User: What chemical problem does this site on PemK, a growth inhibitor from Bacillaceae, pose for an 85-residue minibinder?

Target: MEPGHIYRLDFPYEFGQGYKNRPVLIIVVNTDYGKAVGLKITGNGDYEFREEIKNSPDSNLTKQSFVQYDRYSYFDNQALTPVGKLSEDDFKNIVHLFLQYHQL

Starting binder: QRRRSAGEEFEEIFERVLREVNRLFQLVEARAKQSGRDPERDPRVQAAYDRITDVFLAAANSPFDLEEAERFLSPEGRETLRMIQ

Reply: The binder must cover a hydrophobic surface, including target Val28, Val95, Phe98 and Leu99, while accommodating nearby charges and exposed backbone groups. It starts with two helices laid across that surface. All structures and binding outcomes here are computed, not measured.

User: The first variant changes binder glutamate 11 to methionine, phenylalanine 56 to leucine and leucine 66 to asparagine. Glu11 rests on target Tyr74, Phe56 covers target Val28, Val95 and Leu99, and Leu66 grazes target Asn30. What happens?

Reply: Predicted binding is greatly reduced, so the starting design stays. No reliable pose emerges. Shrinking Phe56 may leave the hydrophobic patch underfilled, but the mutations cannot be separated.

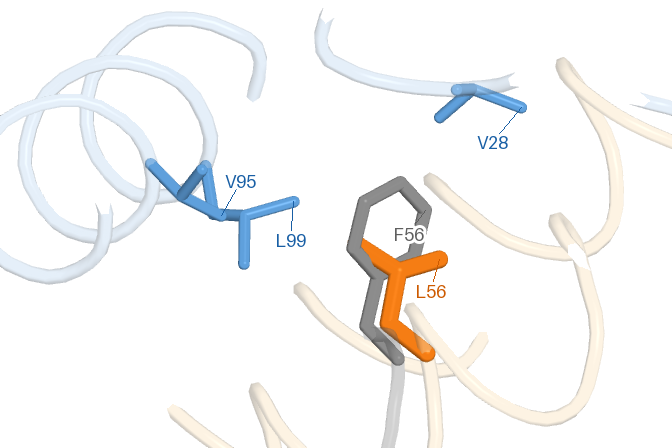
Phenylalanine 56 to leucine by target Val28, Val95 and Leu99, with the old side chain gray, the new orange and target residues blue. The close-ups each come from a single predicted structure, whose polar contacts are dashed; the text follows the consensus of the predictions, so the two can differ.

User: What about alanine 6 to arginine, isoleucine 13 to leucine and leucine 18 to valine? Ala6 skims target Tyr33, Ile13 packs against it, and Leu18 meets target Tyr72 and Phe98.

Reply: This scores above the start and becomes the best design so far. Arg6 hydrogen-bonds to the target's Asp32 backbone and joins Leu13 on Tyr33. Val18 meets target Leu99, His102 and Leu104, and binder Asn22 gains a hydrogen bond to the Leu99 backbone. The first helix may sit more snugly.

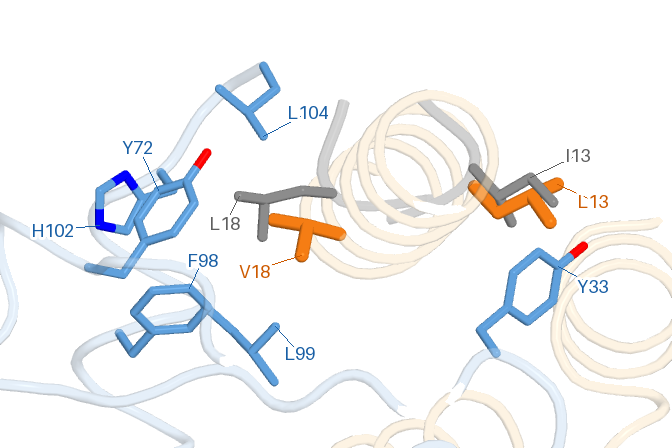
Leucine 18 to valine and isoleucine 13 to leucine, with target Tyr33, Tyr72, Phe98, Leu99, His102 and Leu104.

User: Next come glutamate 15 to threonine, phenylalanine 25 to histidine and serine 62 to lysine. Glu15 contacts target Tyr74 and Leu104, Phe25 covers target His96, Leu99 and Gln100, and Ser62 brushes target Asn30.

Reply: Predicted binding is reduced, and the mutations are dropped. Thr15 loses the hydrogen bond to Tyr74, and His25 keeps only Gln100. Lost hydrophobic cover may outweigh Lys62's new backbone hydrogen bond to Asn30.

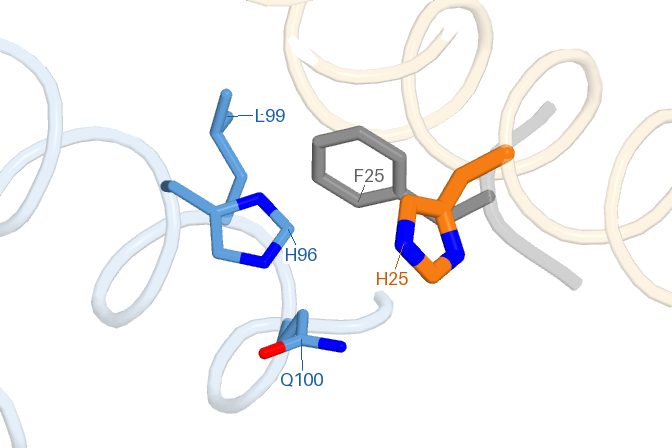
Phenylalanine 25 to histidine, with target His96, Leu99 and Gln100.

User: And proline 63 to serine alone? This loop proline has no stable target contact.

Reply: It scores below the best design so far and is discarded. Ser63 only grazes target Asn30 and Asp32. The contacts explain little, though proline may usefully stiffen the loop.

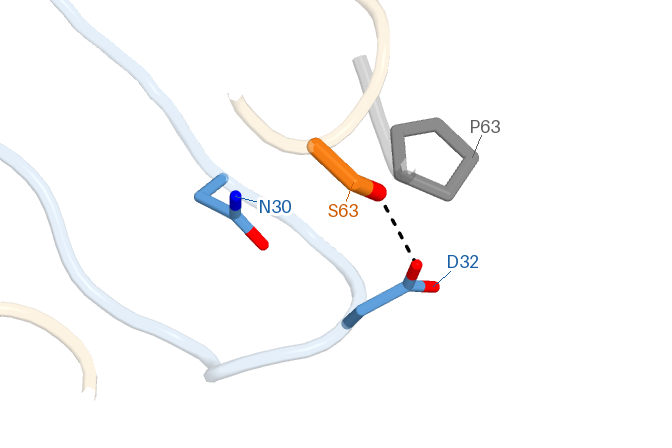
Proline 63 to serine, with target Asn30 and Asp32.

User: Suppose we change phenylalanine 25 to glutamate, threonine 53 to asparagine and proline 63 to arginine? Phe25 lies on the target's helix around Leu99, Thr53 touches target Val95, and Pro63 has no steady partner.

Reply: That is predicted to destabilize the complex severely, so nothing is kept. All three new side chains barely reach the target. Glu25 and Asn53 probably suit the nonpolar surface poorly.

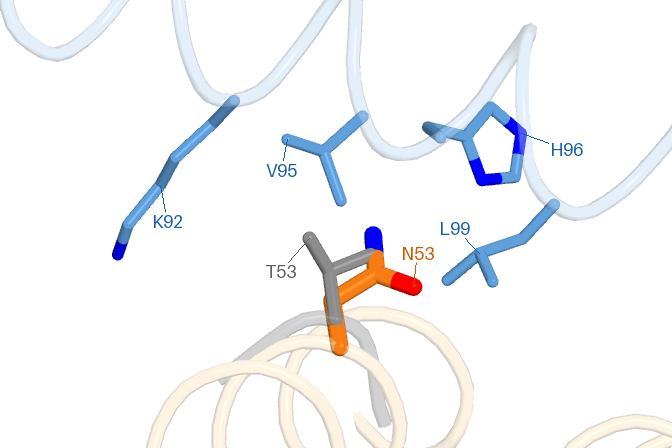
Threonine 53 to asparagine, with target Lys92, Val95, His96 and Leu99.

User: How does aspartate 50 to tryptophan fare? Asp50 just brushes target Lys92.

Reply: Predicted binding is reduced, and Asp50 stays. Trp50 packs against target Lys92, Asn93 and His96, but binder Leu13 loses target Tyr33. The bulky ring may shift the binder, and it removes a negative charge beside a lysine.

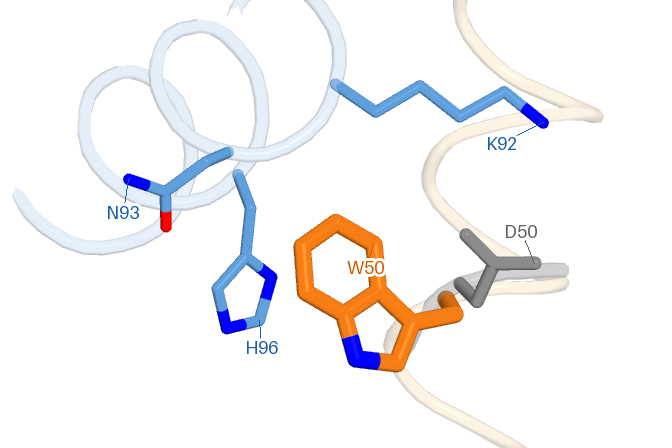
Aspartate 50 to tryptophan, with target Lys92, Asn93 and His96.

User: Take glutamate 15 to arginine, proline 39 to leucine and threonine 53 to valine. Glu15 meets target Tyr74 and Leu104, Pro39 has no steady contact, and Thr53 rests on target Val95.

Reply: Predicted binding is improved, and all three are carried forward. Arg15 keeps only Leu104, Leu39 stays off the interface, and Val53 contacts target Lys92, Val95 and His96. Replacing threonine's hydroxyl with a methyl plausibly suits this patch, although no variant isolates it.

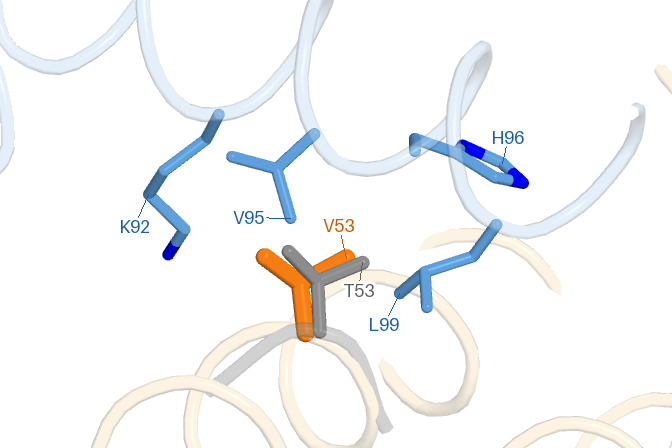
Threonine 53 to valine, with target Lys92, Val95, His96 and Leu99.

User: What of serine 74 to alanine, in the binder's third helix? Ser74 has no lasting target contact.

Reply: It scores far above the best design so far and replaces it. Ala74 also stays off the target, but binder Arg6 gains a salt bridge to target Asp32, and the binder's Phe64 backbone hydrogen-bonds to target Asn30. Alanine favors helices, so the effect may come indirectly through the fold.

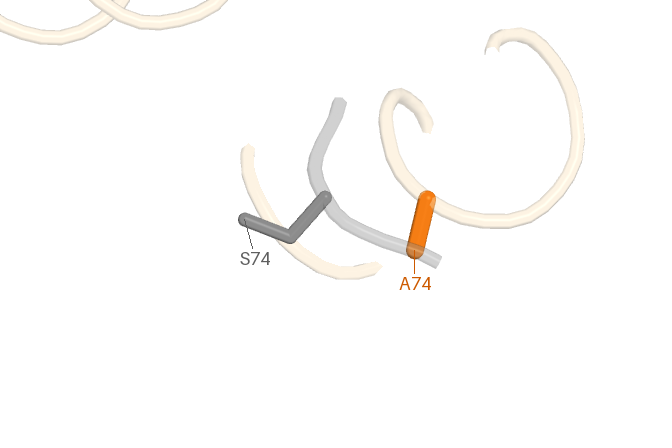
Serine 74 to alanine, with no target residue close enough to draw.

User: Now arginine 4 to leucine, glutamate 9 to arginine and phenylalanine 64 to leucine? Arg4 lacks a steady partner, Glu9 lies against target Tyr33, and Phe64 makes that backbone bond to target Asn30.

Reply: The variant is predicted to destabilize the complex and is set aside. Arg9 retains Tyr33, but Leu64 loses the Asn30 bond and binder Arg6 loses its salt bridge. A shifted loop could contribute.

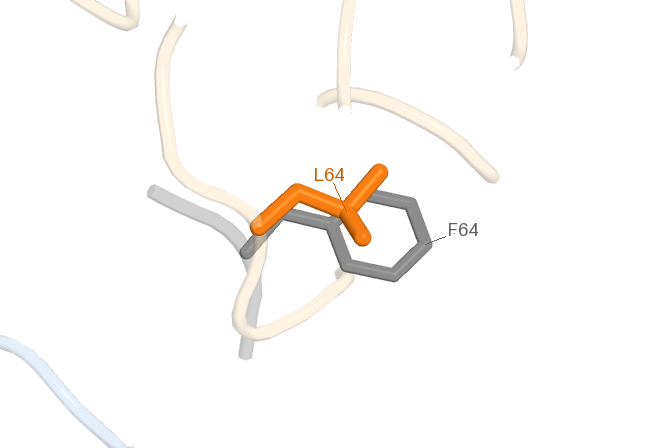
Phenylalanine 64 to leucine, with no target residue near enough to show.

User: Consider arginine 6 to proline, asparagine 61 to glutamine and phenylalanine 64 to methionine. Arg6 engages target Asp32 and Tyr33, Asn61 hydrogen-bonds to the target backbone at Ile27 and Val29, and Phe64 bonds to target Asn30.

Reply: This scores below the best design so far, which stands. Pro6 barely meets Tyr33, Gln61 loses the Ile27 bond, and Met64's backbone switches to Tyr33. The longer amide may fit the strand less well, and proline may disturb the first helix.

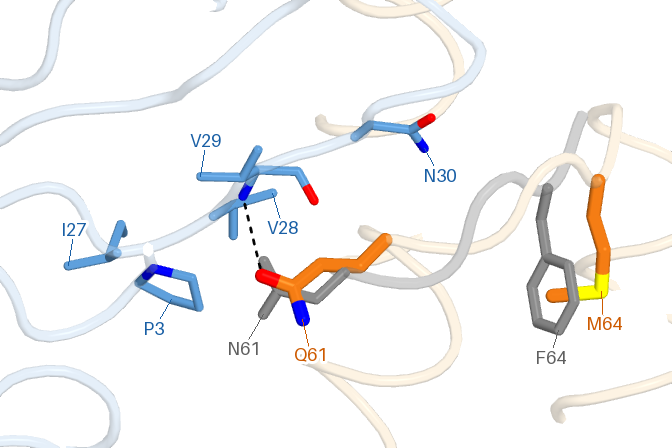
Asparagine 61 to glutamine and phenylalanine 64 to methionine, with target Pro3 and Ile27 through Asn30.

User: What about aspartate 50 to isoleucine, valine 53 to alanine and aspartate 54 to glutamate? Both aspartates now form salt bridges with target Lys92, and Val53 touches target Lys92, Val95 and His96.

Reply: Predicted binding is sharply reduced, so none is adopted. Glu54 preserves its salt bridge, but Ile50 cannot, and Ala53 reaches only Val95. Lost charge pairing and thinner packing probably combine.

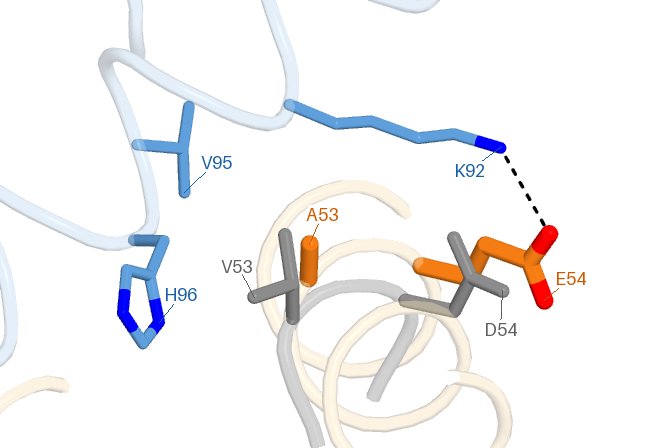
Valine 53 to alanine and aspartate 54 to glutamate, with target Lys92, Val95 and His96.

User: And phenylalanine 25 to aspartate, tyrosine 49 to serine and aspartate 54 to glutamate? Both rings lean on target His96, Phe25 also covers target Leu99, and Asp54 pairs with target Lys92.

Reply: The variant scores below the best design so far and is dropped. Glu54 still pairs with Lys92, though binder Asp50 no longer does. Asp25 and Ser49 scarcely reach His96, suggesting that small polar groups leave the target's helix uncovered.

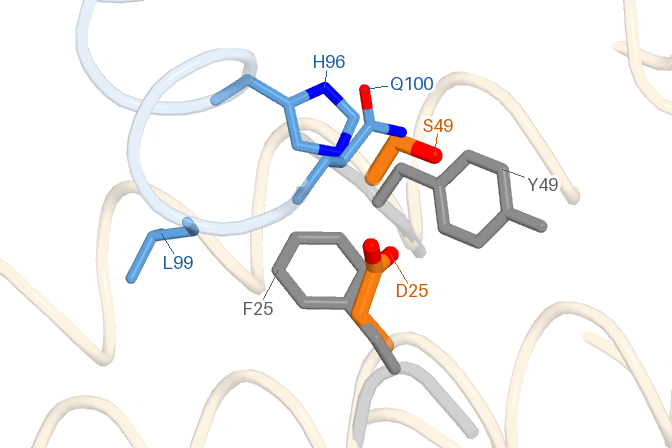
Phenylalanine 25 to aspartate and tyrosine 49 to serine, with target His96, Leu99 and Gln100.

User: Next are arginine 6 to methionine, arginine 19 to tryptophan and asparagine 22 to tryptophan. Arg6 engages target Asp32 and Tyr33. Arg19 hydrogen-bonds to the target backbone at Leu104, and Asn22 at Leu99 and His102.

Reply: Predicted binding is reduced, and the design stays as it is. Met6 keeps only Tyr33. The tryptophans pack against the target's C-terminal end but lose those backbone hydrogen bonds, which bulk apparently cannot replace.

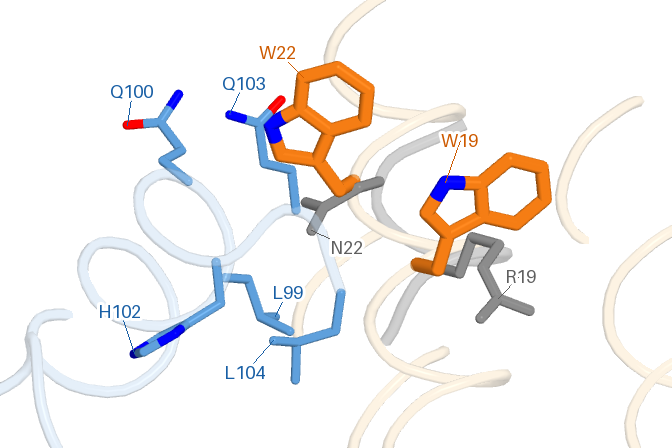
Asparagine 22 to tryptophan and arginine 19 to tryptophan, with target Leu99, Gln100, His102, Gln103 and Leu104.

User: How about phenylalanine 25 to leucine alone? The ring contacts target His96 and Leu99.

Reply: Predicted binding is essentially unchanged, and Phe25 is retained. Leu25 meets target His96 and Gln100. Since the histidine, glutamate and aspartate variants all score lower, hydrophobicity may matter more here than aromaticity, though those carry other mutations.

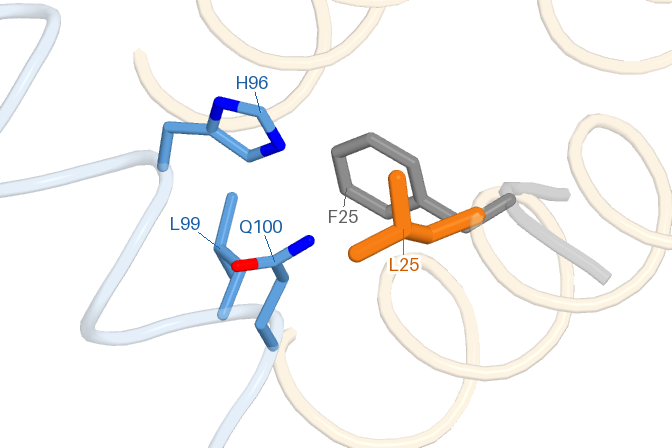
Phenylalanine 25 to leucine, with target His96, Leu99 and Gln100.

User: And arginine 6 to methionine alone, where Arg6 bonds to target Asp32 and packs against target Tyr33?

Reply: It scores about level, so Arg6 stays. Met6 keeps Tyr33 but loses both bonds to Asp32. Those bonds therefore seem dispensable, which points to the tryptophans as the trouble in the earlier Met6 variant.

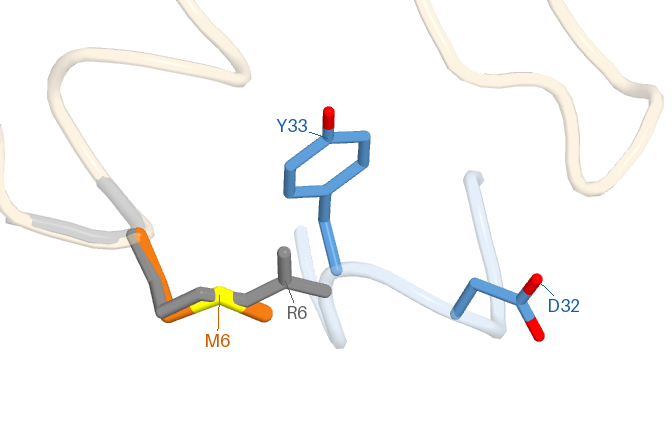
Arginine 6 to methionine, with target Asp32 and Tyr33.

User: What follows from phenylalanine 14 to tryptophan, leucine 57 to valine and asparagine 61 to lysine? Phe14 sits among target Val28, Val37, Tyr72, Tyr74 and Phe98, Leu57 meets target Phe91 and Val95, and Asn61 bonds to the target's strand.

Reply: They are predicted to destabilize the complex greatly and are discarded. Trp14 keeps its neighbors and adds target Ile27, but Val57 loses contact and Lys61 only grazes target Val29. The losses on the second helix are the likelier cause.

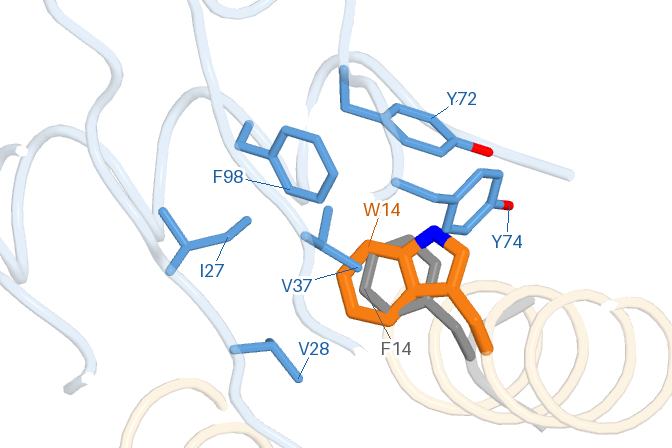
Phenylalanine 14 to tryptophan, with target Ile27, Val28, Val37, Tyr72, Tyr74 and Phe98.

User: And asparagine 61 to leucine alone? Asn61 touches target Pro3 and Val28 and hydrogen-bonds to the Ile27 and Val29 backbone.

Reply: This scores far below the best design so far and is not kept. Leu61 touches only Pro3, and binder Phe64 loses its bond to target Asn30. Leucine is similar in size, so the amide's hydrogen bonding is probably what matters, consistent with the glutamine and lysine variants.

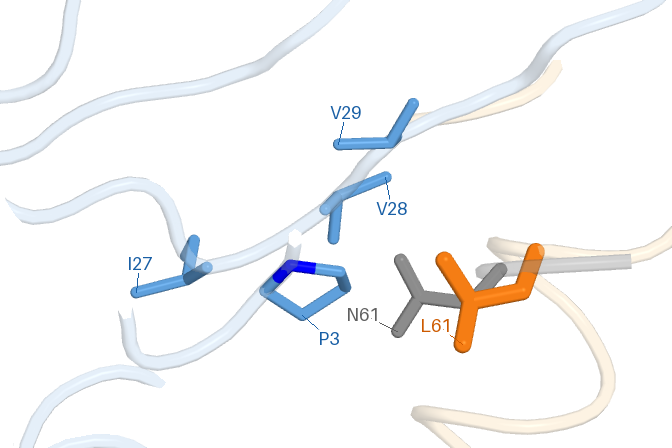
Asparagine 61 to leucine, with target Pro3, Ile27, Val28 and Val29.

User: Which design is best overall?

Reply: The one reached with serine 74 to alanine, which also carries Arg6, Leu13, Arg15, Val18, Leu39 and Val53. Its predicted binding is greatly improved over the start, with a confidently modelled interface.

Final binder: QRRRSRGEEFEELFRRVVREVNRLFQLVEARAKQSGRDLERDPRVQAAYDRIVDVFLAAANSPFDLEEAERFLAPEGRETLRMIQ

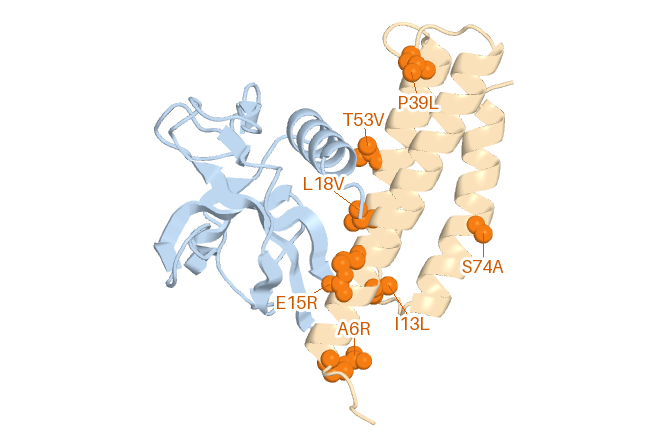
The final complex, with the target pale blue, the binder pale orange and side chains that differ from the start as orange spheres.

User: What does this target want from a binder?

Reply: The predictions favor a hydrophobic center ringed by well-placed polar groups. Binder Phe10 and Phe14 cover the surface around target Val28, Val37 and Tyr74, while binder Val18, Val53, Phe56 and Leu57 line the target's helix. Most are never tested alone. Position 25 accepts phenylalanine or leucine.

Around that center, the clearest preference is binder Asn61, bonding to the target's strand backbone. Binder Arg19 and Asn22 appear to serve similarly at the target's C-terminal end, and binder Asp50 and Asp54 complement target Lys92. Position 6 takes arginine or methionine against target Tyr33. Binder Pro63 and Ala74 are favored too, perhaps for supporting the fold.

The predictions argue against shrinking the central side chains, making them polar, or trading the rim's hydrogen bonds and charges for hydrophobic bulk.